# Reading a minibinder interface, swap by swap

The starting design is a 76-residue minibinder that lays its first strand alongside a strand of its target, a bacterial NAD metabolism ATPase/kinase-like protein. All structures and outcomes here are computed rather than measured, so every statement about binding is a prediction.

Target sequence: MRIIITGAESSGKSTIAEHLGRQFHLPYALEYARFYLEEKGPEYDLELLIRLSRLHLKYQRAEVDPEVPIGIFDTDMINYKIWAEEVFGHCPGQIFEAVEQESSHVYLLCKPDLPWEADLLRESPNDREILYQRHLSEVKRLNRPYVIVAGDGFQRLANAEAALESLMSLHTGRL

Starting binder: QPPGVRRTILRGVELVINNELQFAVFLFRIPDGDTTTYHVIFIDSHGEVEDVATTDSLEEADAAWTARLREELANR

Predicted structure:
């Protein structure tokens, strides 16, 4: 089982992935592209984005043995698909195929930390809400299991723990 | 006039498999003038809502949320 931390907030995802890995004594991997862009600078084209998607997979295999029963991962190829579409207006076939071929992925989807009142009064969603809805839409399209985690940022780690336990119950209860 | 209910999700877990809701459990904070009410609900796989708790104690609401989630996971 590959537990994928995803949603609109990338810095919050790394914090959640690390916390869950330490708290539950599970192997975890962070997002490779963050390390690369912090070291090499923020500029990239579509060709570099495709290379980052491949390096992401290589990095995750180095950090988490593919044979472990449960691993925690800061995002997957869905993030690269959405990233390519947002910045370049389309998704390369290589990334699209990688999204379709990922297996055993279950999702911990973090909602944007927005007041409920703001959502009710909003005529159109903000960028964080749009990105969250894009991630949710891809997980639904692929018919993959997911847990939506909602709550204010103060309880975020505790809510993520509860969500992880819900996903792990599926692995245990099926067998 | 805006809706009279302005609630905030403090905790929420919603599990979905094969695009079908398995369950959801929420803890809401509901401001009411000078006071705050906490409401815990559970939603089953058929979309039926169970009122788990209504209290002015965050600690009691958090315990109710946790206990209801644990009950559901134990049955799976």
């Amino acid at each position: 089982m590959r537990i994928i931390i995803t949603g609109a907030e990338s810095s919050g995802k790394s914090t959640i992935a690390e916390h869950l890995g330490r708290q539950f004594h599970l192997p975890y991997a962070l997002e490779y592209a963050r390390f690369y862009l912090e070291e090499k600078g923020p500029e990239y084209d579509l060709e570099l984005l495709i290379r980052l998607s491949r390096l992401h997979l290589k990095y995750q295999r180095a950090e988490v043995d593919p044979e472990v029963p449960i691993g925690i991962f800061d995002t997957d190829m869905i993030n690269y698909k959405i990233w390519a579409e947002e910045v370049f207006g389309h998704c390369p076939g290589q990334i699209f195929e990688a999204v379709e071929q990922e297996s055993s992925h279950v999702y911990l989807l973090c909602k944007p930390d927005l007041p409920w009142e703001a959502d009710l009064l909003r005529e159109s969603p903000n960028d964080r809400e749009i990105l969250y809805q894009r991630h949710l839409s891809e997980v639904k399209r692929l018919n993959r299991p997911y847990v939506i985690v909602a709550g204010d940022g103060f309880q975020r780690l505790a809510n993520a723990e509860a969500a992880l336990e819900s996903l792990m119950s599926l692995h245990t209860g099926r067998l | 006039q805006p809706p009279g209910v302005r609630r905030t999700i403090l905790r929420g877990v919603e599990l979905v498999i094969n695009n079908e809701l398995q369950f959801a459990v929420f803890l809401f904070r509901i401001p009411d003038g000078d006071t705050t009410t906490y409401h815990v609900i559970f939603i089953d796989s058929h979309g039926e809502v169970e009122d788990v708790a209504t209290t002015d104690s965050l600690e009691e609401a958090d315990a109710a949320w946790t206990a209801r989630l644990r009950e559901e996971l134990a049955n799976r």

Backbone hydrogen bonds join the two strands, pairing binder Gly12, Glu14 and Val16 with target Ala150, Ile148 and Tyr146, respectively. Side chains from the same binder strand reach a target helix: Arg11 meets Ala158 and Asn159, Val13 meets Ala162 and Ala163, and Ile17 meets Leu170.

The binder's own helix brings Trp65 and Leu69 against target Ala162, with Arg70 and Leu73 at target Glu165. In the binder's loops, Arg6 forms a salt bridge with target Glu117, while Asn18 and Asn19 hydrogen-bond to target Asn143.

Each round makes one or more swaps in the incumbent, the best design so far, and is judged against it. Swaps always refer to binder residues.

## Round 1: L15K

With L15K, predicted affinity is far lower. Leu15, on the pairing strand, only brushes target Tyr146, Val147, Ser166 and Leu167, yet the lysine variant cannot be placed reliably on the target. A likely reason is the cost of taking a charge out of water into these largely nonpolar surroundings. Leu15 stays.

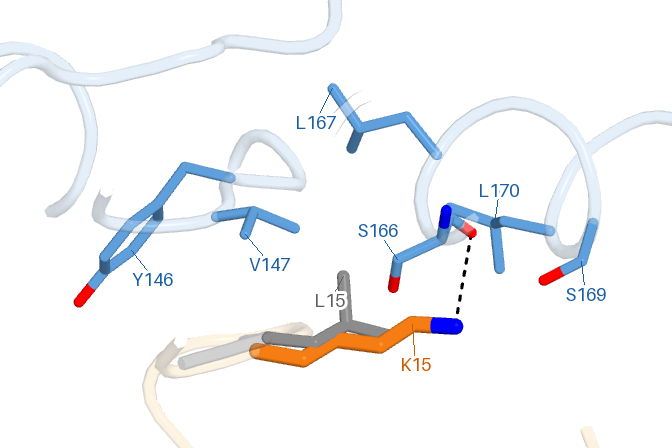
L15K near target Tyr146, Val147, Ser166 and Leu167, with the old side chain in gray, the new one in orange and target residues in blue. Dashes in these pictures mark polar contacts in a single prediction; the description keeps to bonds found in a majority of the models.

## Round 2: V16E

V16E is expected to reduce affinity sharply. Val16 shares a backbone hydrogen bond with target Tyr146 and also rests against that residue; with glutamate, no dependable complex emerges. Valine is nonpolar and well suited to strands, whereas glutamate is charged and less so, which may weaken packing and pairing together. The swap is dropped.

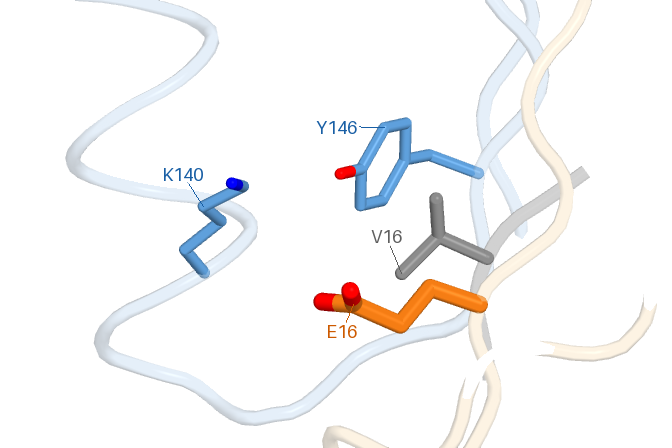
V16E beside target Lys140 and Tyr146.

## Round 3: R11W, I17F and F23I

When R11W, I17F and F23I are combined, predicted binding is greatly reduced. In the incumbent, Arg11 hydrogen-bonds to target Asn159 and the backbone of Ala158, Ile17 lies against target Leu170, and Phe23, on the second strand, grazes target Ser166. The variant's placement is uncertain, and no one swap can be blamed. All three are discarded.

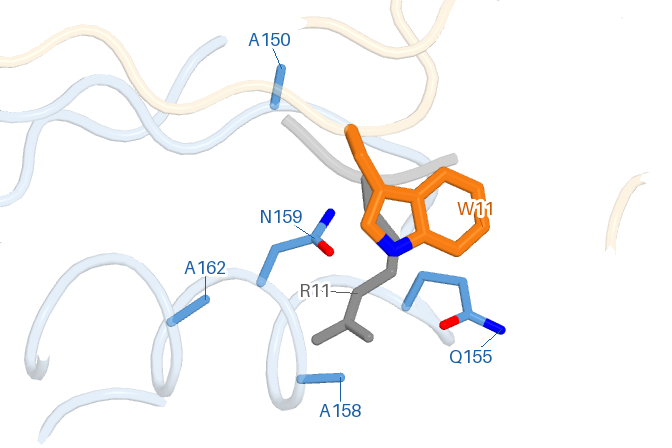
R11W among target Gln155, Ala158, Asn159 and Ala162.

## Round 4: L58Y

With L58Y, predicted affinity is higher. Leu58, in the binder's helix, has no lasting contact with the target, whereas tyrosine hydrogen-bonds to target Gln155. Its longer reach and terminal hydroxyl probably let it engage a loop amide to which leucine has little to offer. This variant becomes the incumbent.

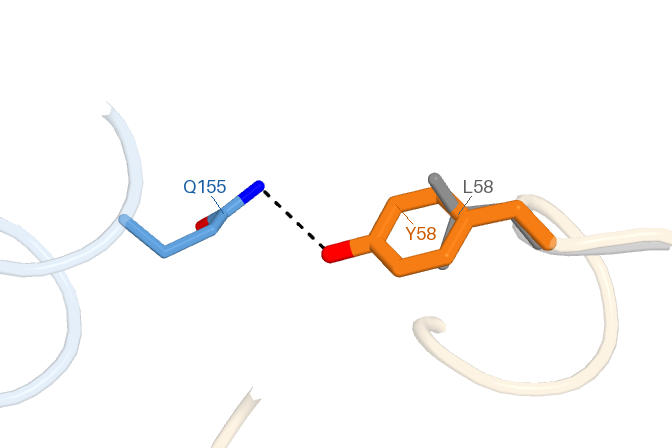
L58Y with target Gln155.

## Round 5: R11H, G12F and W65H

Together, R11H, G12F and W65H are expected to reduce affinity greatly. Arg11 normally bonds to target Asn159, Gly12 pairs with target Ala150, and Trp65 covers target Ala162. The variant finds no convincing position. A phenyl ring in place of glycine could crowd the paired strands, but either histidine may also matter. The incumbent stands.

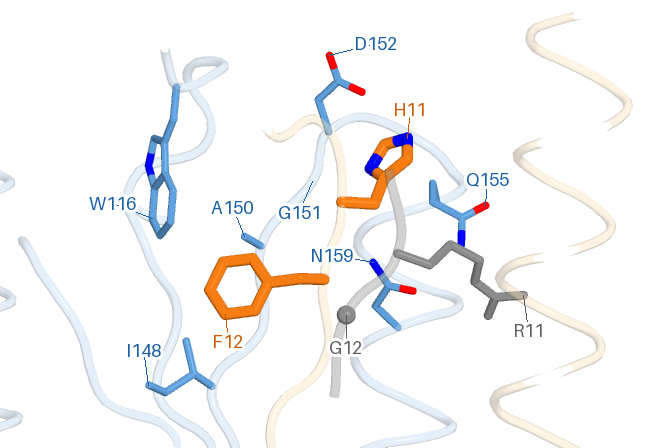
G12F and R11H near target Trp116, Ile148, Ala150 and Asn159.

## Round 6: N19Q

After N19Q, predicted affinity is much lower. Asn19, in the loop after the pairing strand, nestles against target Lys140 and hydrogen-bonds both to its backbone and to target Asn143. Glutamine keeps only the bond to the Lys140 backbone. The amide group is the same, so the extra methylene probably spoils the spacing needed to serve both partners. Asn19 is kept.

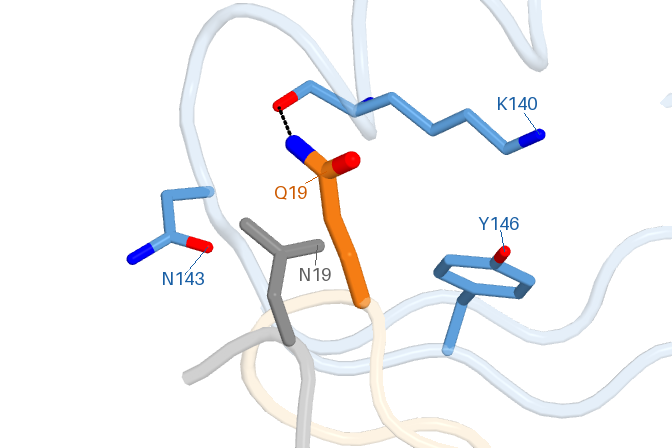
N19Q with target Lys140, Asn143 and Tyr146.

## Round 7: V16P

V16P leaves predicted binding reduced. Proline still touches target Tyr146 but, lacking an amide hydrogen, loses the backbone bond. Binder Asn19 also gives up its bond to target Asn143, and Leu73 its contact with target Glu165.

New contacts appear too: a backbone bond from Ile9 to target Asp152, a salt bridge from Glu14 to target Lys111, and packing of Phe28 against target Trp116. These apparently do not make up for the losses, and Val16 remains.

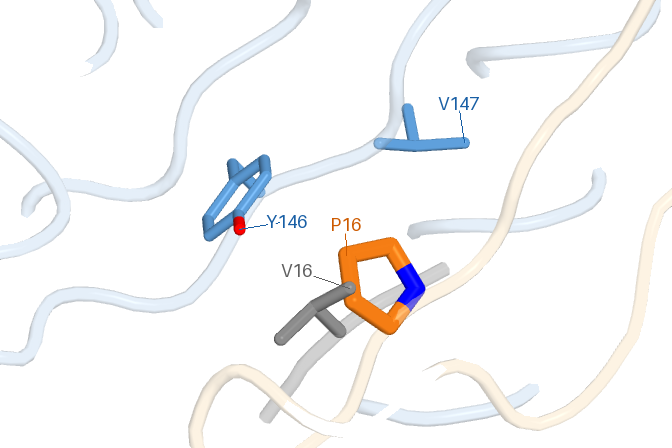
V16P alongside target Tyr146 and Val147.

## Round 8: L15P, N18L and F23R

For L15P with N18L and F23R, predicted affinity is far lower. In the incumbent, Leu15 leans on target Leu170, while Asn18 and Phe23 make only glancing contact with target Asn143 and Ser166, respectively. The variant has no trustworthy bound arrangement. Proline within the pairing strand is a plausible cause, though its effect is not isolated. None of the swaps is retained.

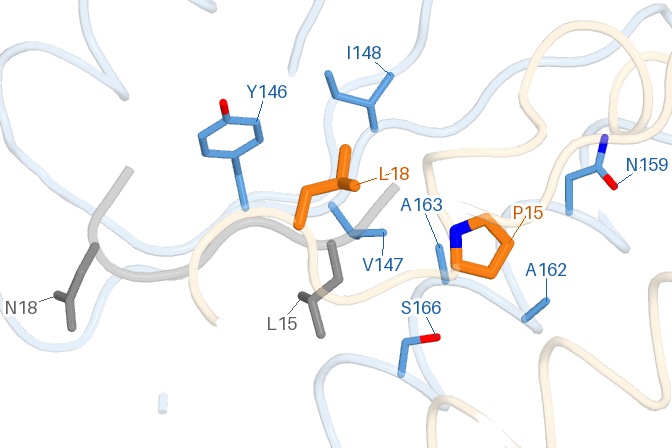
L15P and N18L, with the variant laid onto the earlier design's pose, near target Tyr146, Val147, Ile148 and Ser166.

## Round 9: I9T, V16P and N75S

With I9T, V16P and N75S, predicted binding is severely reduced. Beforehand, Ile9 touches target Ala150, Val16 pairs with target Tyr146, and Asn75 has no consistent partner on the target. Afterward, the complex cannot be modelled with confidence. V16P was unfavorable alone and probably contributes, but the contacts do not explain the larger loss here. The incumbent holds.

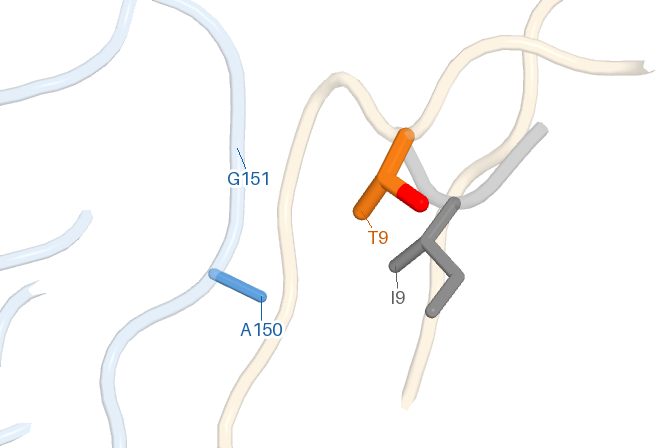
I9T beside target Ala150 and Gly151.

## Round 10: R11L

R11L is expected to reduce affinity by a wide margin. Leucine preserves arginine's packing against target Asn159, but its hydrocarbon side chain cannot supply the hydrogen bond. A new contact between binder Asn18 and target Asn143 does not rescue it. This suggests that position 11 needs polar chemistry as well as bulk, and Arg11 stays.

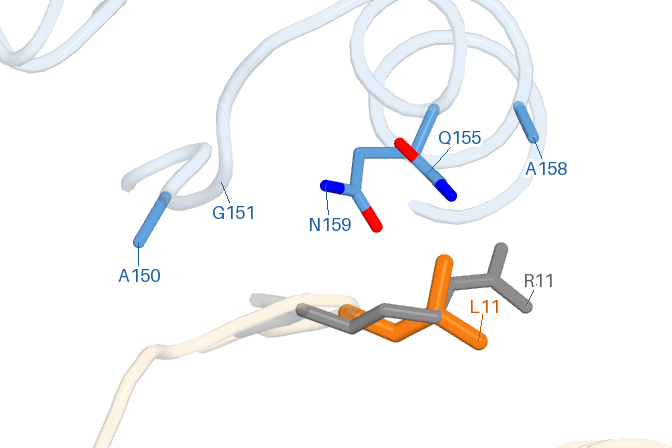
R11L among target Gln155, Ala158 and Asn159.

## Round 11: R11T

With R11T, predicted affinity is much lower. Arginine both lies along target Asn159 and bonds to it, while the threonine variant settles into no clear position. Threonine can donate a hydrogen bond, but it is short. Taken with the leucine result, this implies that reach and bonding ability are needed together. The swap is set aside.

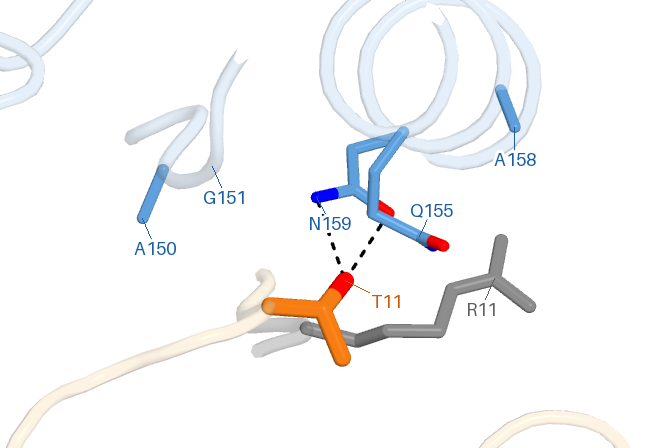
R11T near target Ala150, Gln155, Ala158 and Asn159.

## Round 12: E14Y

After E14Y, predicted binding is reduced. Tyrosine keeps both of Glu14's interactions with target Ile148, the backbone hydrogen bond and the packing, so the contacts do not account for the decline. Glu14 remains in the incumbent.

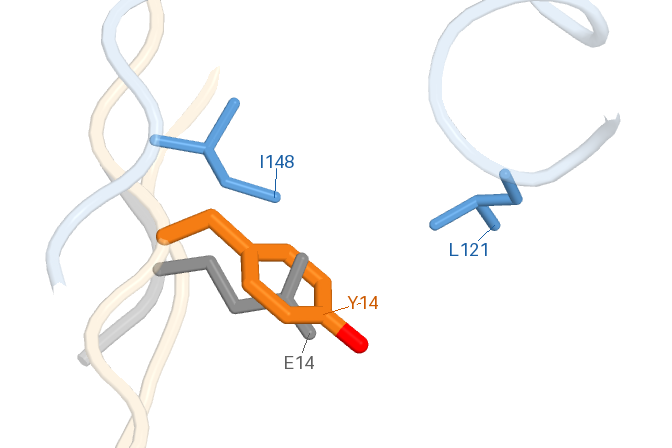
E14Y with target Leu121 and Ile148.

## Round 13: L10Q

L10Q leaves predicted binding essentially unchanged. Leucine and glutamine make the same hydrogen bond from their backbone to target Asn159. Because the contact uses main-chain atoms, it plausibly tolerates this change from a nonpolar to a polar side chain. The incumbent keeps Leu10.

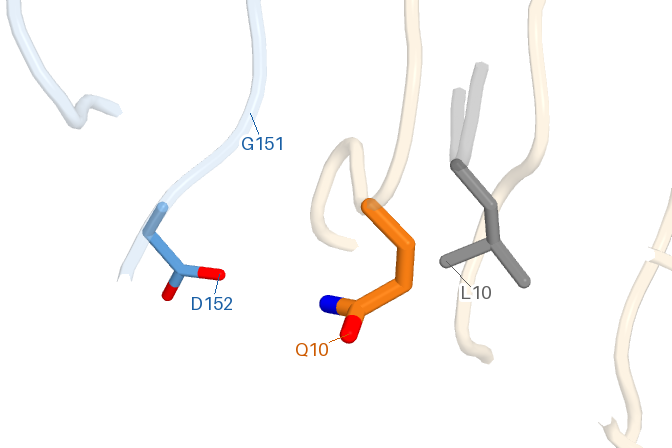
L10Q beside target Gly151 and Asp152.

## Round 14: L15F, Y58V and L69V

Combining L15F, Y58V and L69V makes predicted affinity far lower. The original residues contact target Leu170, Gln155 and Ala162, respectively, and the variant's position is too doubtful to assign new contacts. Phenylalanine adds bulk at 15, valine lacks the bonding hydroxyl at 58, and the side chain at 69 is shortened. Any of these could contribute, and none is carried forward.

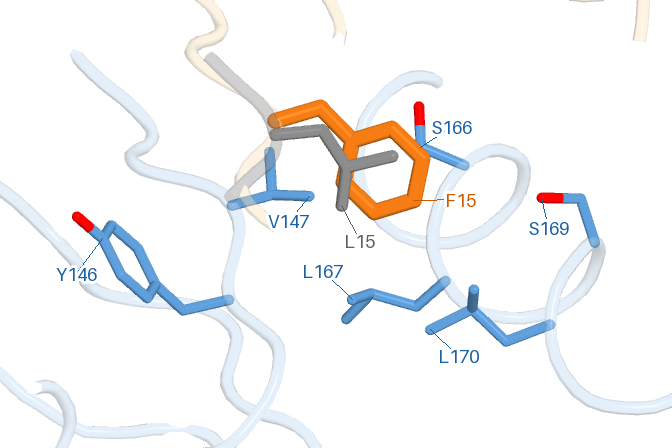
L15F among target Val147, Ser166, Leu167 and Leu170.

## Round 15: L15I

With L15I, predicted binding is greatly reduced. Isoleucine maintains contact with target Leu170 and adds target Val147, but its neighbors rearrange. Binder Ile17 moves from target Leu170 to Leu175, binder Arg76 arrives at Leu170, and binder Leu69 and Leu73 lose touch with target Ala162 and Glu165, respectively.

Branching closer to the backbone may shift how the binder's helix sits, so even an isomer can be a poor substitute. Leu15 is retained.

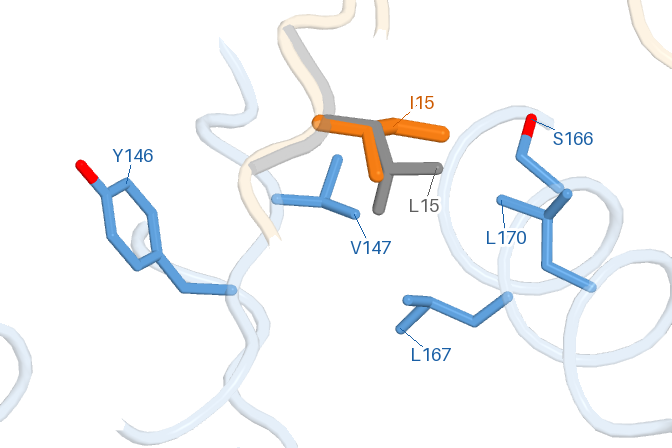
L15I near target Tyr146, Val147, Ser166 and Leu170.

## Round 16: L69H

L69H is expected to enhance affinity. Like leucine, histidine sits against target Ala162, but it also hydrogen-bonds to that residue's backbone and to target Ser166. Elsewhere, binder Arg11 gains contact with target Gln155. A ring with two nitrogens seems suited to this stretch of helix, where a small nonpolar surface lies beside polar oxygens. His69 joins Tyr58 in the incumbent.

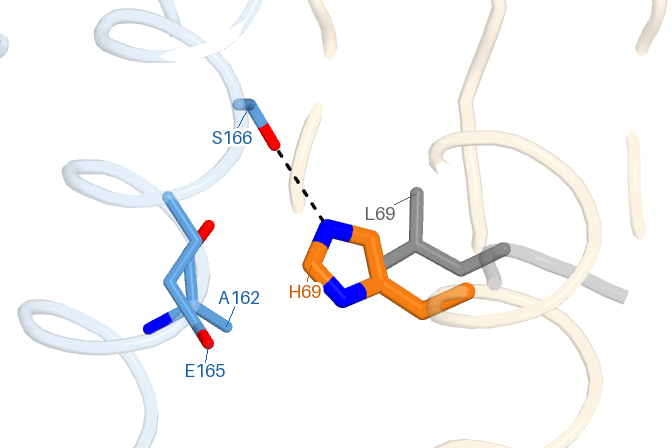
L69H with target Ala162, Glu165 and Ser166.

## Round 17: R6K, I9T and I17V

With R6K, I9T and I17V, predicted binding is improved. Arg6 has no persistent target contact in this incumbent, and neither does its lysine replacement. Thr9 and Val17 preserve the contacts with target Ala150 and Leu170 using smaller side chains that remain beta-branched, a shape common in strands.

Binder Leu15 gains contact with target Ser166, while Asn18 loses a hydrogen bond to target Asn143. These shifts do not clearly explain the gain, and no single swap can take the credit. All three are carried forward.

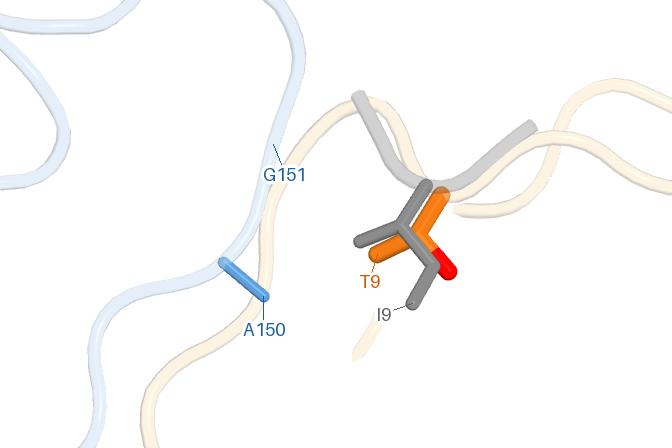
I9T next to target Ala150 and Gly151.

## What this target wants from a binder

The best design carries R6K, I9T, I17V, L58Y and L69H. Its predicted affinity is far higher than that of the start, and its interface is modelled with confidence.

Final binder: QPPGVKRTTLRGVELVVNNELQFAVFLFRIPDGDTTTYHVIFIDSHGEVEDVATTDSYEEADAAWTARHREELANR

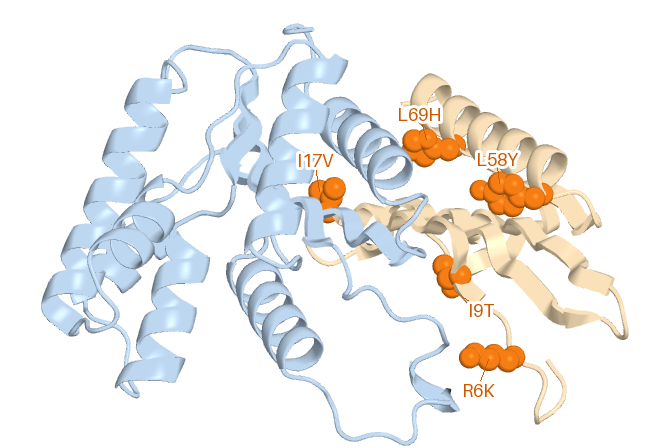
The whole final complex, with the target in pale blue, the binder in pale orange and side chains that differ from the start as orange spheres.

The predictions favor a binder strand whose positions 12, 14 and 16 pair with target Ala150, Ile148 and Tyr146. Along it, they prefer glutamate to tyrosine at 14, leucine specifically at 15, and valine at 16. Valines at 13 and 17 complete the nonpolar face toward the target helix, while position 10 accepts either leucine or glutamine.

Around that strand, the predictions favor polar groups with suitable reach: a long donor, Arg11, for target Asn159, and a short amide, Asn19, for target Lys140 and Asn143. On the binder's helix, they reward Tyr58 bonding to target Gln155 and His69 bonding to target Ala162 and Ser166. Binder Trp65 and Leu73 supply nearby packing, though neither is tested alone.

The changes to avoid, on this computed evidence, are lysine or isoleucine at 15, glutamate at 16, proline in the pairing strand, a shorter side chain at 11 and a longer amide at 19. Bulk at Gly12 is also suspect, but it is tried only alongside other swaps.